Researcher: The target is a DNA-binding protein from Sphingomonadales: MASTAHVAKSSRRTSPRAPFSASDTLRHKALERLTLAIAKAVESASDDTLADIVGSEDLRHALVIAPRDIAPEAPADLEAIRSARERTAQFREEMAERAGGMFDRAHVAEMLGVSSAAIDKQRQRRQILGVPYGTELRYPAAQFVKGEVLHGLKAVLEAFDDMNPWEQLMMLTTPVDGFGSSPETIFQTLARRPEQKILKQLAGLAASWTA

The starting nanobody, numbered sequentially, is: QVQLVESGGGLVQAGGSLRLSCAVSGRTLEYATLGWFRQAPGKEREFVATIHQRAGGTLYADSVKGRFTISRDTAKNMVFLQMNSLKIEDTALYYCAVLRAIISKSDLRASRVDYWGQGTQVTVSS

Folding the sequences together gives this model.
Amino acid sequence: MASTAHVAKSSRRTSPRAPFSASDTLRHKALERLTLAIAKAVESASDDTLADIVGSEDLRHALVIAPRDIAPEAPADLEAIRSARERTAQFREEMAERAGGMFDRAHVAEMLGVSSAAIDKQRQRRQILGVPYGTELRYPAAQFVKGEVLHGLKAVLEAFDDMNPWEQLMMLTTPVDGFGSSPETIFQTLARRPEQKILKQLAGLAASWTA
Amino acid sequence: QVQLVESGGGLVQAGGSLRLSCAVSGRTLEYATLGWFRQAPGKEREFVATIHQRAGGTLYADSVKGRFTISRDTAKNMVFLQMNSLKIEDTALYYCAVLRAIISKSDLRASRVDYWGQGTQVTVSS
Repeated sequence: MASTAHVAKSSRRTSPRAPFSASDTLRHKALERLTLAIAKAVESASDDTLADIVGSEDLRHALVIAPRDIAPEAPADLEAIRSARERTAQFREEMAERAGGMFDRAHVAEMLGVSSAAIDKQRQRRQILGVPYGTELRYPAAQFVKGEVLHGLKAVLEAFDDMNPWEQLMMLTTPVDGFGSSPETIFQTLARRPEQKILKQLAGLAASWTA
Repeated sequence: QVQLVESGGGLVQAGGSLRLSCAVSGRTLEYATLGWFRQAPGKEREFVATIHQRAGGTLYADSVKGRFTISRDTAKNMVFLQMNSLKIEDTALYYCAVLRAIISKSDLRASRVDYWGQGTQVTVSS
């Protein structure tokens, strides 16, 4: 396999520049934009980033560092990520409001008169619902009445099976027909201490949402 | 829409006791958090105690824990603050409050209060 690397096909195009051309204009504009972007990135970079750039023996590595630290314009995927995080935060705030607030584990333990470890076991046994919030769990307030867990809640939580905890909270706080004189949430139905027939119907409804 | 009327404030000697009452009228949320805040002269309003209306869970500021007890009478739609072993530092204007949903302990701040009462003065003398 013979290489023609020594025969410069583009020698005319890489030789000293002839008079102005459209290709030369594009190169100038591209260089101008890249220079501006690099200057802005360097101007606003952290001292650690600047030290990495100055210490780099690989120019390609330096070019990767500078744009990454401070992109002059946010890529479309970064804006999409920000928008998704905002929607998630709004959803969680709405669910917390529907739930009447959230308790942390220590507060639930104190309210129920048990240890914090007992709360973990109750959650694992589907006796109460905990939702992830940052690095901790929060416990929707609506599942408690007068310092006790709503009667029949376990049956509903078990029927959700492996459903995401935030989705379970959404379902528990979404009004449904058929249990009261007007649409009401599962939390509201449970608060009336319904008989076993109704509990089975609520569990059946919850299971239908996992299918 | 919601009105809060405090009563039971007054002058009391250090070591004494007072019981504050708050009558809640108008449409109240089943899941409301009700509470007491206080404001000493020259200071910002600070959290004292809360009770979750439905769940029954209570929280107290460290400065009053063990001395103050919050409770409610659901039938009469009232909230109470029993204050025992009163100190001069407890002198303040005490406000009944209805708070929006509480997600964390940091939400126990005046900015999260949806409705305030007019306040009742508690003065503790030596």

Modeller: All structures and binding changes here are computed, and none is confirmed by measurement.

Researcher: What would you expect the binder edit G56→K to do to binding?

Modeller: Probably weaken it. In CDR2, glycine only grazes target G147. Lysine rests against target K146, but binder A55 loses its backbone hydrogen bond to that residue. The starting sequence remains the working design.

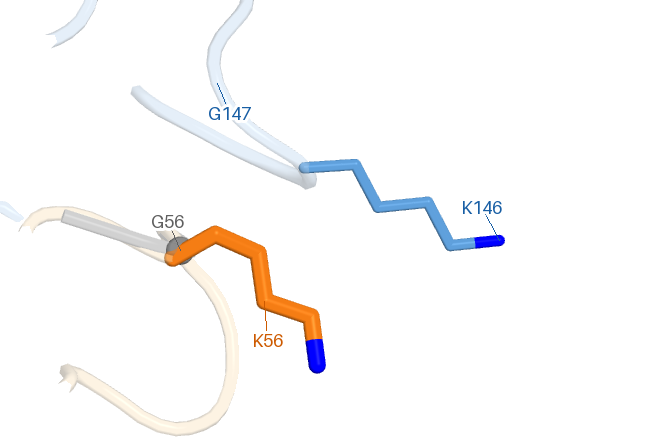
G56→K beside target K146 and G147, with the old side chain gray, the new orange and the target blue. These views use one predicted model apiece and draw its polar contacts as dashes; a bond that most other predictions lack is treated as absent in the text.

Researcher: Does R54→I with G56→T weaken or strengthen binding?

Modeller: It is predicted to weaken it greatly. Binder R54, in CDR2, normally hydrogen-bonds to the target backbone at A142 and K146. The variant has no reliable pose, so contacts cannot explain the loss.

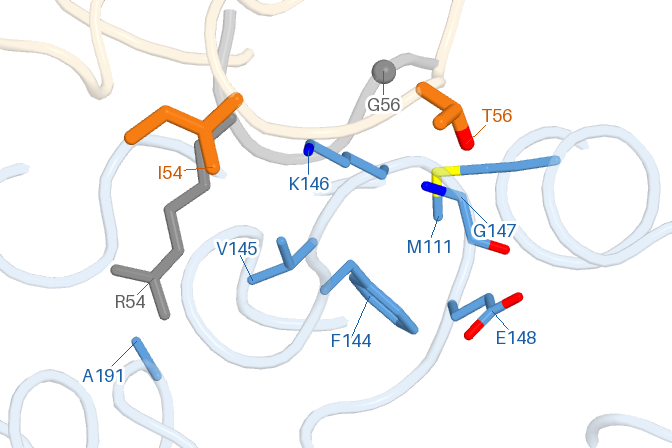
R54→I and G56→T laid onto the earlier pose, near target F144, V145, K146 and G147.

Researcher: What is the net effect of G56→E with G57→H?

Modeller: A large predicted loss. Glutamate meets target K146, and histidine presses against target F103, H107 and M111. However, binder A55 and T58 lose backbone hydrogen bonds to target K146 and H107, suggesting that added bulk displaces CDR2.

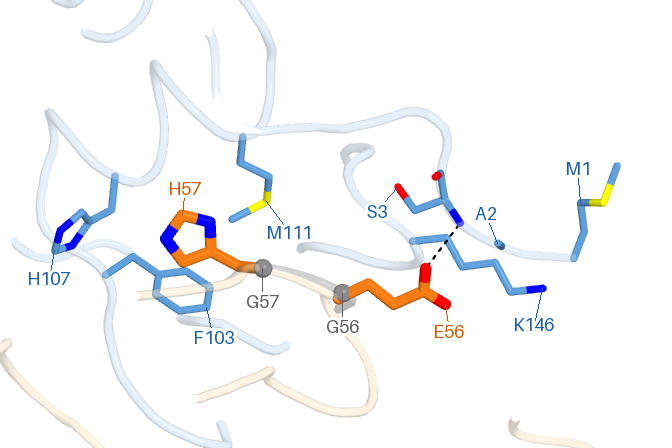
G56→E and G57→H near target F103, H107, M111 and K146, with the old binder laid onto the new pose.

Researcher: What should Y31→N do, if anything?

Modeller: Binding is expected to stay about the same. This CDR1 position keeps target G100 and loses A142, so the ring seems to add little. The working design keeps tyrosine.

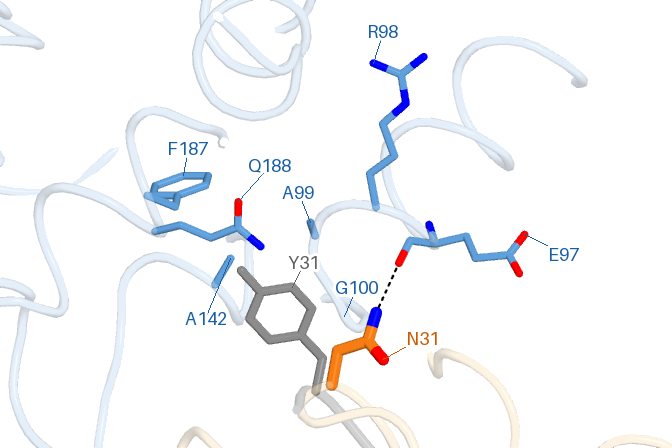
Y31→N near target G100 and A142.

Researcher: Do R54→D, A55→W, I103→P and S104→Q together weaken or strengthen binding?

Modeller: They weaken predicted binding sharply, leaving no dependable pose. Tryptophan may not fit where binder A55 meets target F103 and F144, and proline may disturb CDR3's backbone bond to target R138, but no edit is isolated.

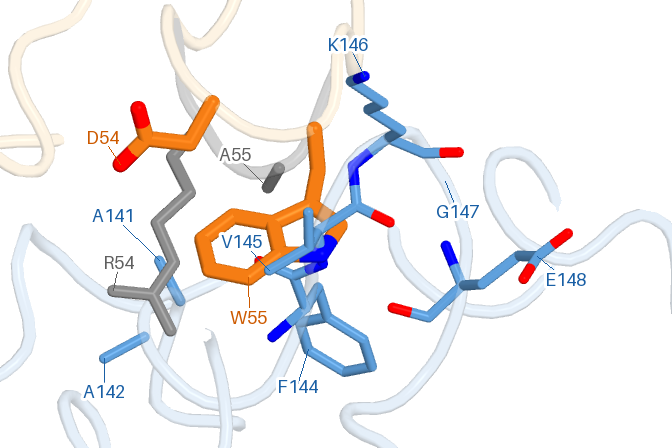
R54→D and A55→W laid onto the earlier pose, near target A142, F144 and K146.

Researcher: What is the net effect of I103→F alone?

Modeller: A predicted loss. Binder I103, in CDR3, lies against target A96 and Y133, and its backbone hydrogen-bonds to target R138. Phenylalanine adds contact with target M102 but loses that bond, perhaps because the ring shifts the backbone.

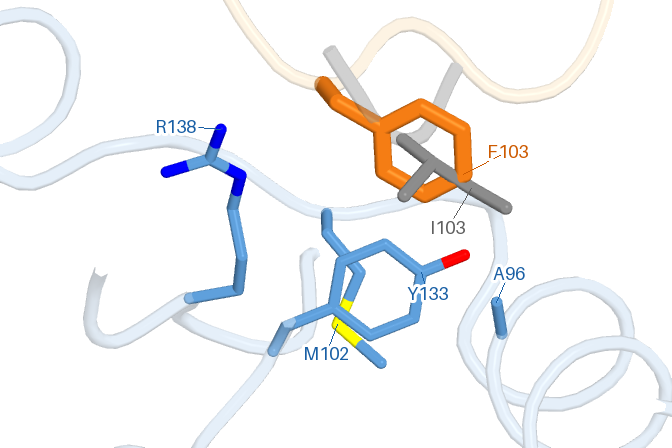
I103→F among target A96, M102, Y133 and R138.

Researcher: What would you expect from G57→T?

Modeller: Much weaker predicted binding. Threonine sits against target H107 and M111, which glycine only brushes, but binder T58 loses its backbone bond to H107. A branched side chain may crowd this spot.

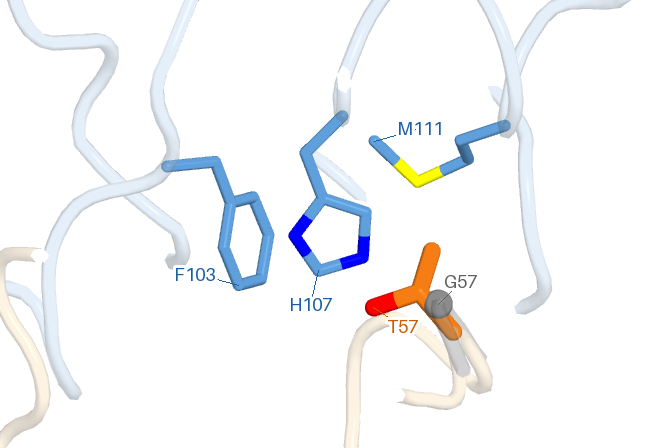
G57→T beside target F103, H107 and M111.

Researcher: Does I102→Y with S104→D weaken or strengthen binding?

Modeller: It is predicted to strengthen it, and this becomes the working design. Tyrosine keeps CDR3's backbone bond to target M102. Aspartate forms a salt bridge with target R138, which serine hardly reaches, and binder R112 pairs with target E93. Charge pairing may help, though neither edit can take sole credit.

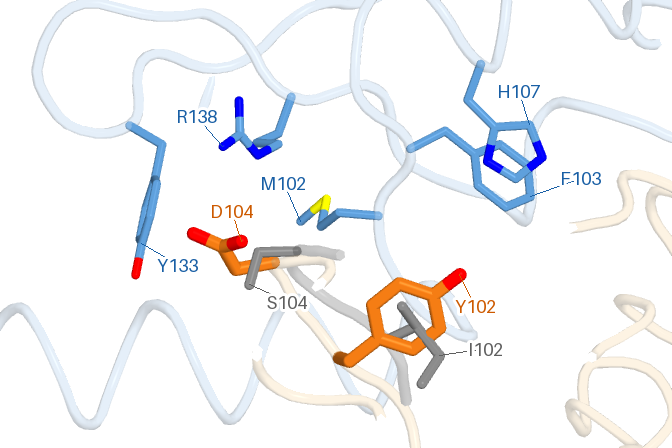
I102→Y and S104→D near target M102, Y133 and R138.

Researcher: What is the net effect of adding Y31→L?

Modeller: A predicted gain, and it is carried forward. In the working design tyrosine contacts only target G100, whereas leucine also reaches A142. Binder R54 gains a hydrogen bond to target F144's backbone. A compact hydrophobic side chain may seat both loops better.

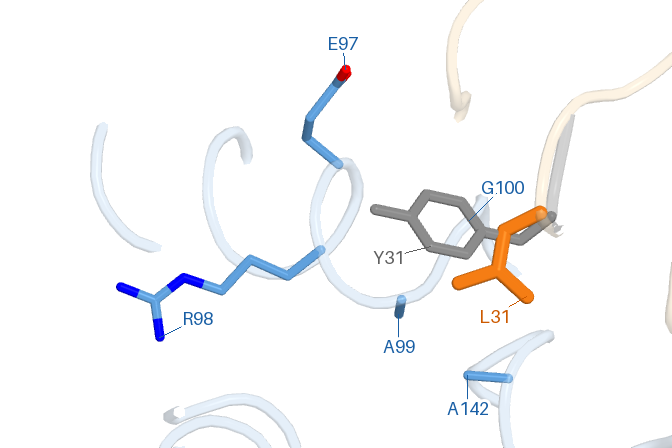
Y31→L beside target G100 and A142.

Researcher: What should R54→Y with I103→G do?

Modeller: I would expect far weaker binding. Tyrosine stays against target V145 but loses arginine's bonds to the backbone of A142 and F144. Glycine gains a backbone bond to target M102 but gives up isoleucine's hydrophobic packing and the bond to target R138. Either edit could be costly.

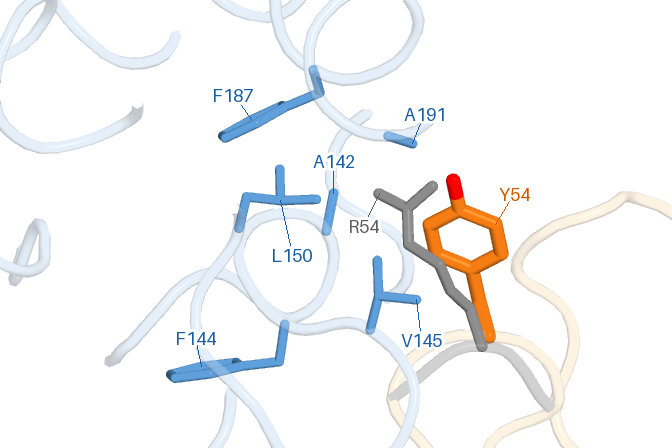
R54→Y near target A142, F144 and V145.

Researcher: Do R54→L, A101→I, D104→S and R112→H weaken or strengthen binding?

Modeller: They weaken modelled binding greatly. Leucine preserves packing against target A142 and V145 but cannot make arginine's side-chain hydrogen bonds. In CDR3, isoleucine loses target G100, histidine loses the salt bridge to target E93, and serine replaces an aspartate that now only grazes target R138. Their effects cannot be separated.

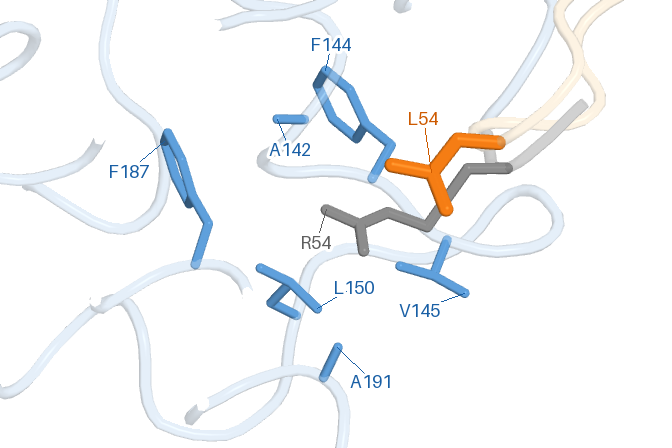
R54→L near target A142, F144 and V145.

Researcher: What is the net effect of T28→I, G56→E, G57→A and D104→N?

Modeller: A predicted gain, so all four join the working design. Position 28, in CDR1, has no stable contact either way. Glutamate lies against target K146, and asparagine hydrogen-bonds to target R138. Alanine nestles against target F103, H107 and M111, apparently small enough to preserve binder T58's bond. Binder A55 again loses its bond to target K146, so that bond seems dispensable. No single edit is isolated.

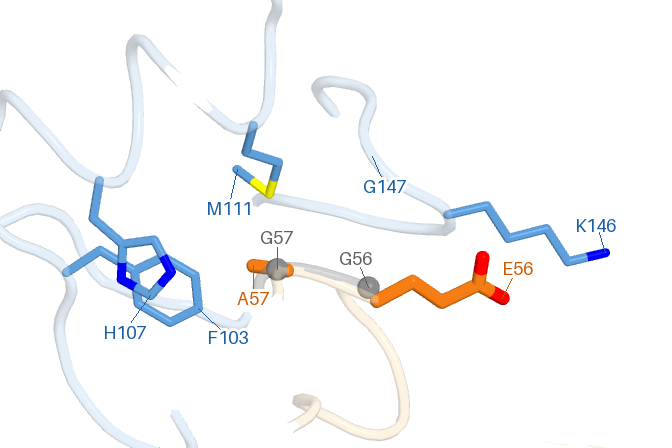
G56→E and G57→A near target F103, H107, M111 and K146.

Researcher: What would you expect from A55→Y, L59→H, I103→W and N104→F?

Modeller: Far weaker predicted binding, with no trustworthy pose to explain it. All four put rings at positions already touching the target, including binder L59 against target H107, so crowding is plausible.

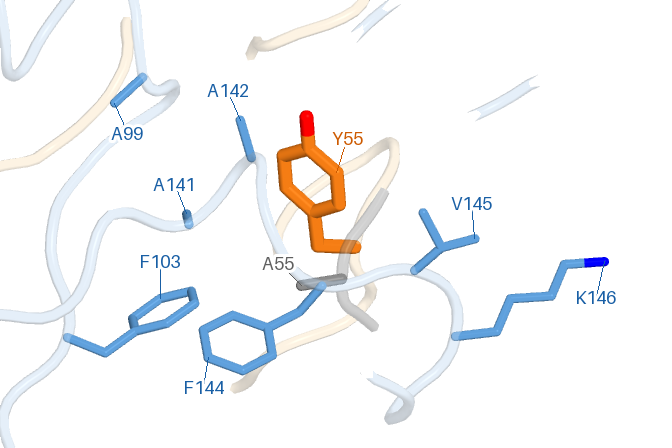
A55→Y near target F103, A141 and F144.

Researcher: Does L31→Y with N104→S weaken or strengthen binding?

Modeller: It is predicted to weaken it. Tyrosine keeps target G100 and A142, but serine loses the hydrogen bond to target R138, probably being too short. Binder R54 also loses its packing against target A142 and its bond to F144.

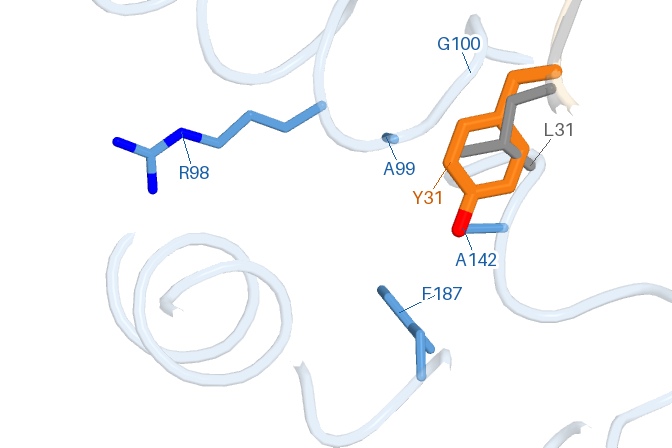
L31→Y beside target G100 and A142.

Researcher: What is the net effect of L31→Q with L59→N?

Modeller: A predicted loss. Glutamine still touches target G100 and A142, and asparagine still touches target H107, yet binder R54 loses its bonds to target A142 and F144. The polar replacements may support the loops less well than leucines.

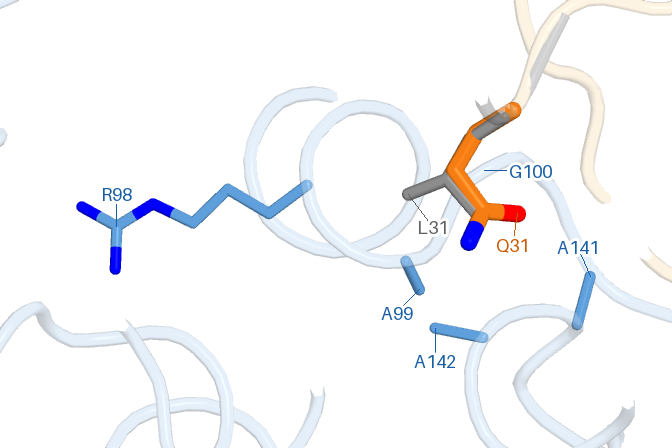
L31→Q near target G100, A141 and A142.

Researcher: Which design is best overall?

Modeller: The working design carrying T28→I, Y31→L, G56→E, G57→A, I102→Y and S104→N has a confidently modelled interface and is predicted to bind far better than the start: QVQLVESGGGLVQAGGSLRLSCAVSGRILELATLGWFRQAPGKEREFVATIHQRAEATLYADSVKGRFTISRDTAKNMVFLQMNSLKIEDTALYYCAVLRAYINKSDLRASRVDYWGQGTQVTVSS

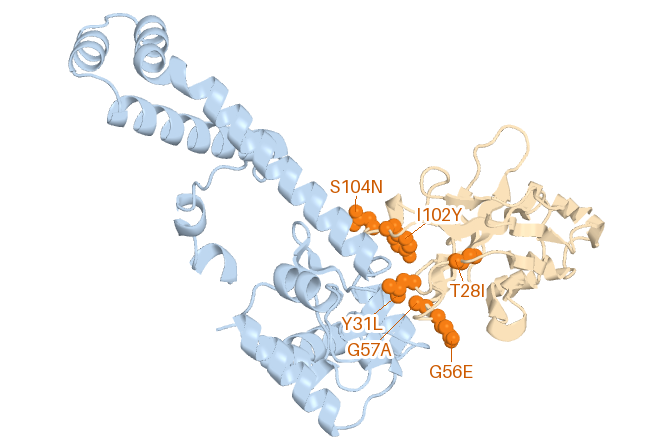
The final complex, with the target pale blue, the binder pale orange and side chains that differ from the start as orange spheres.

Researcher: What does this target want from a binder?

Modeller: The predictions favor snug packing that preserves hydrogen bonds involving the backbone. In the binder's CDR2, that means H52 bonding to target G100, arginine at 54 bonding to target A142 and F144, alanines at 55 and 57 against target F103, and T58 and L59 at target H107. In CDR1, they favor leucine at 31.

In CDR3, they favor a backbone bond from 102 to target M102, isoleucine at 103 against target A96 and Y133, and a polar side chain at 104 that reaches target R138. They disfavor replacing R54, lysine at 56, anything larger than alanine at 55 or 57, and rings or glycine at 103, though several of these lessons rest on combined edits.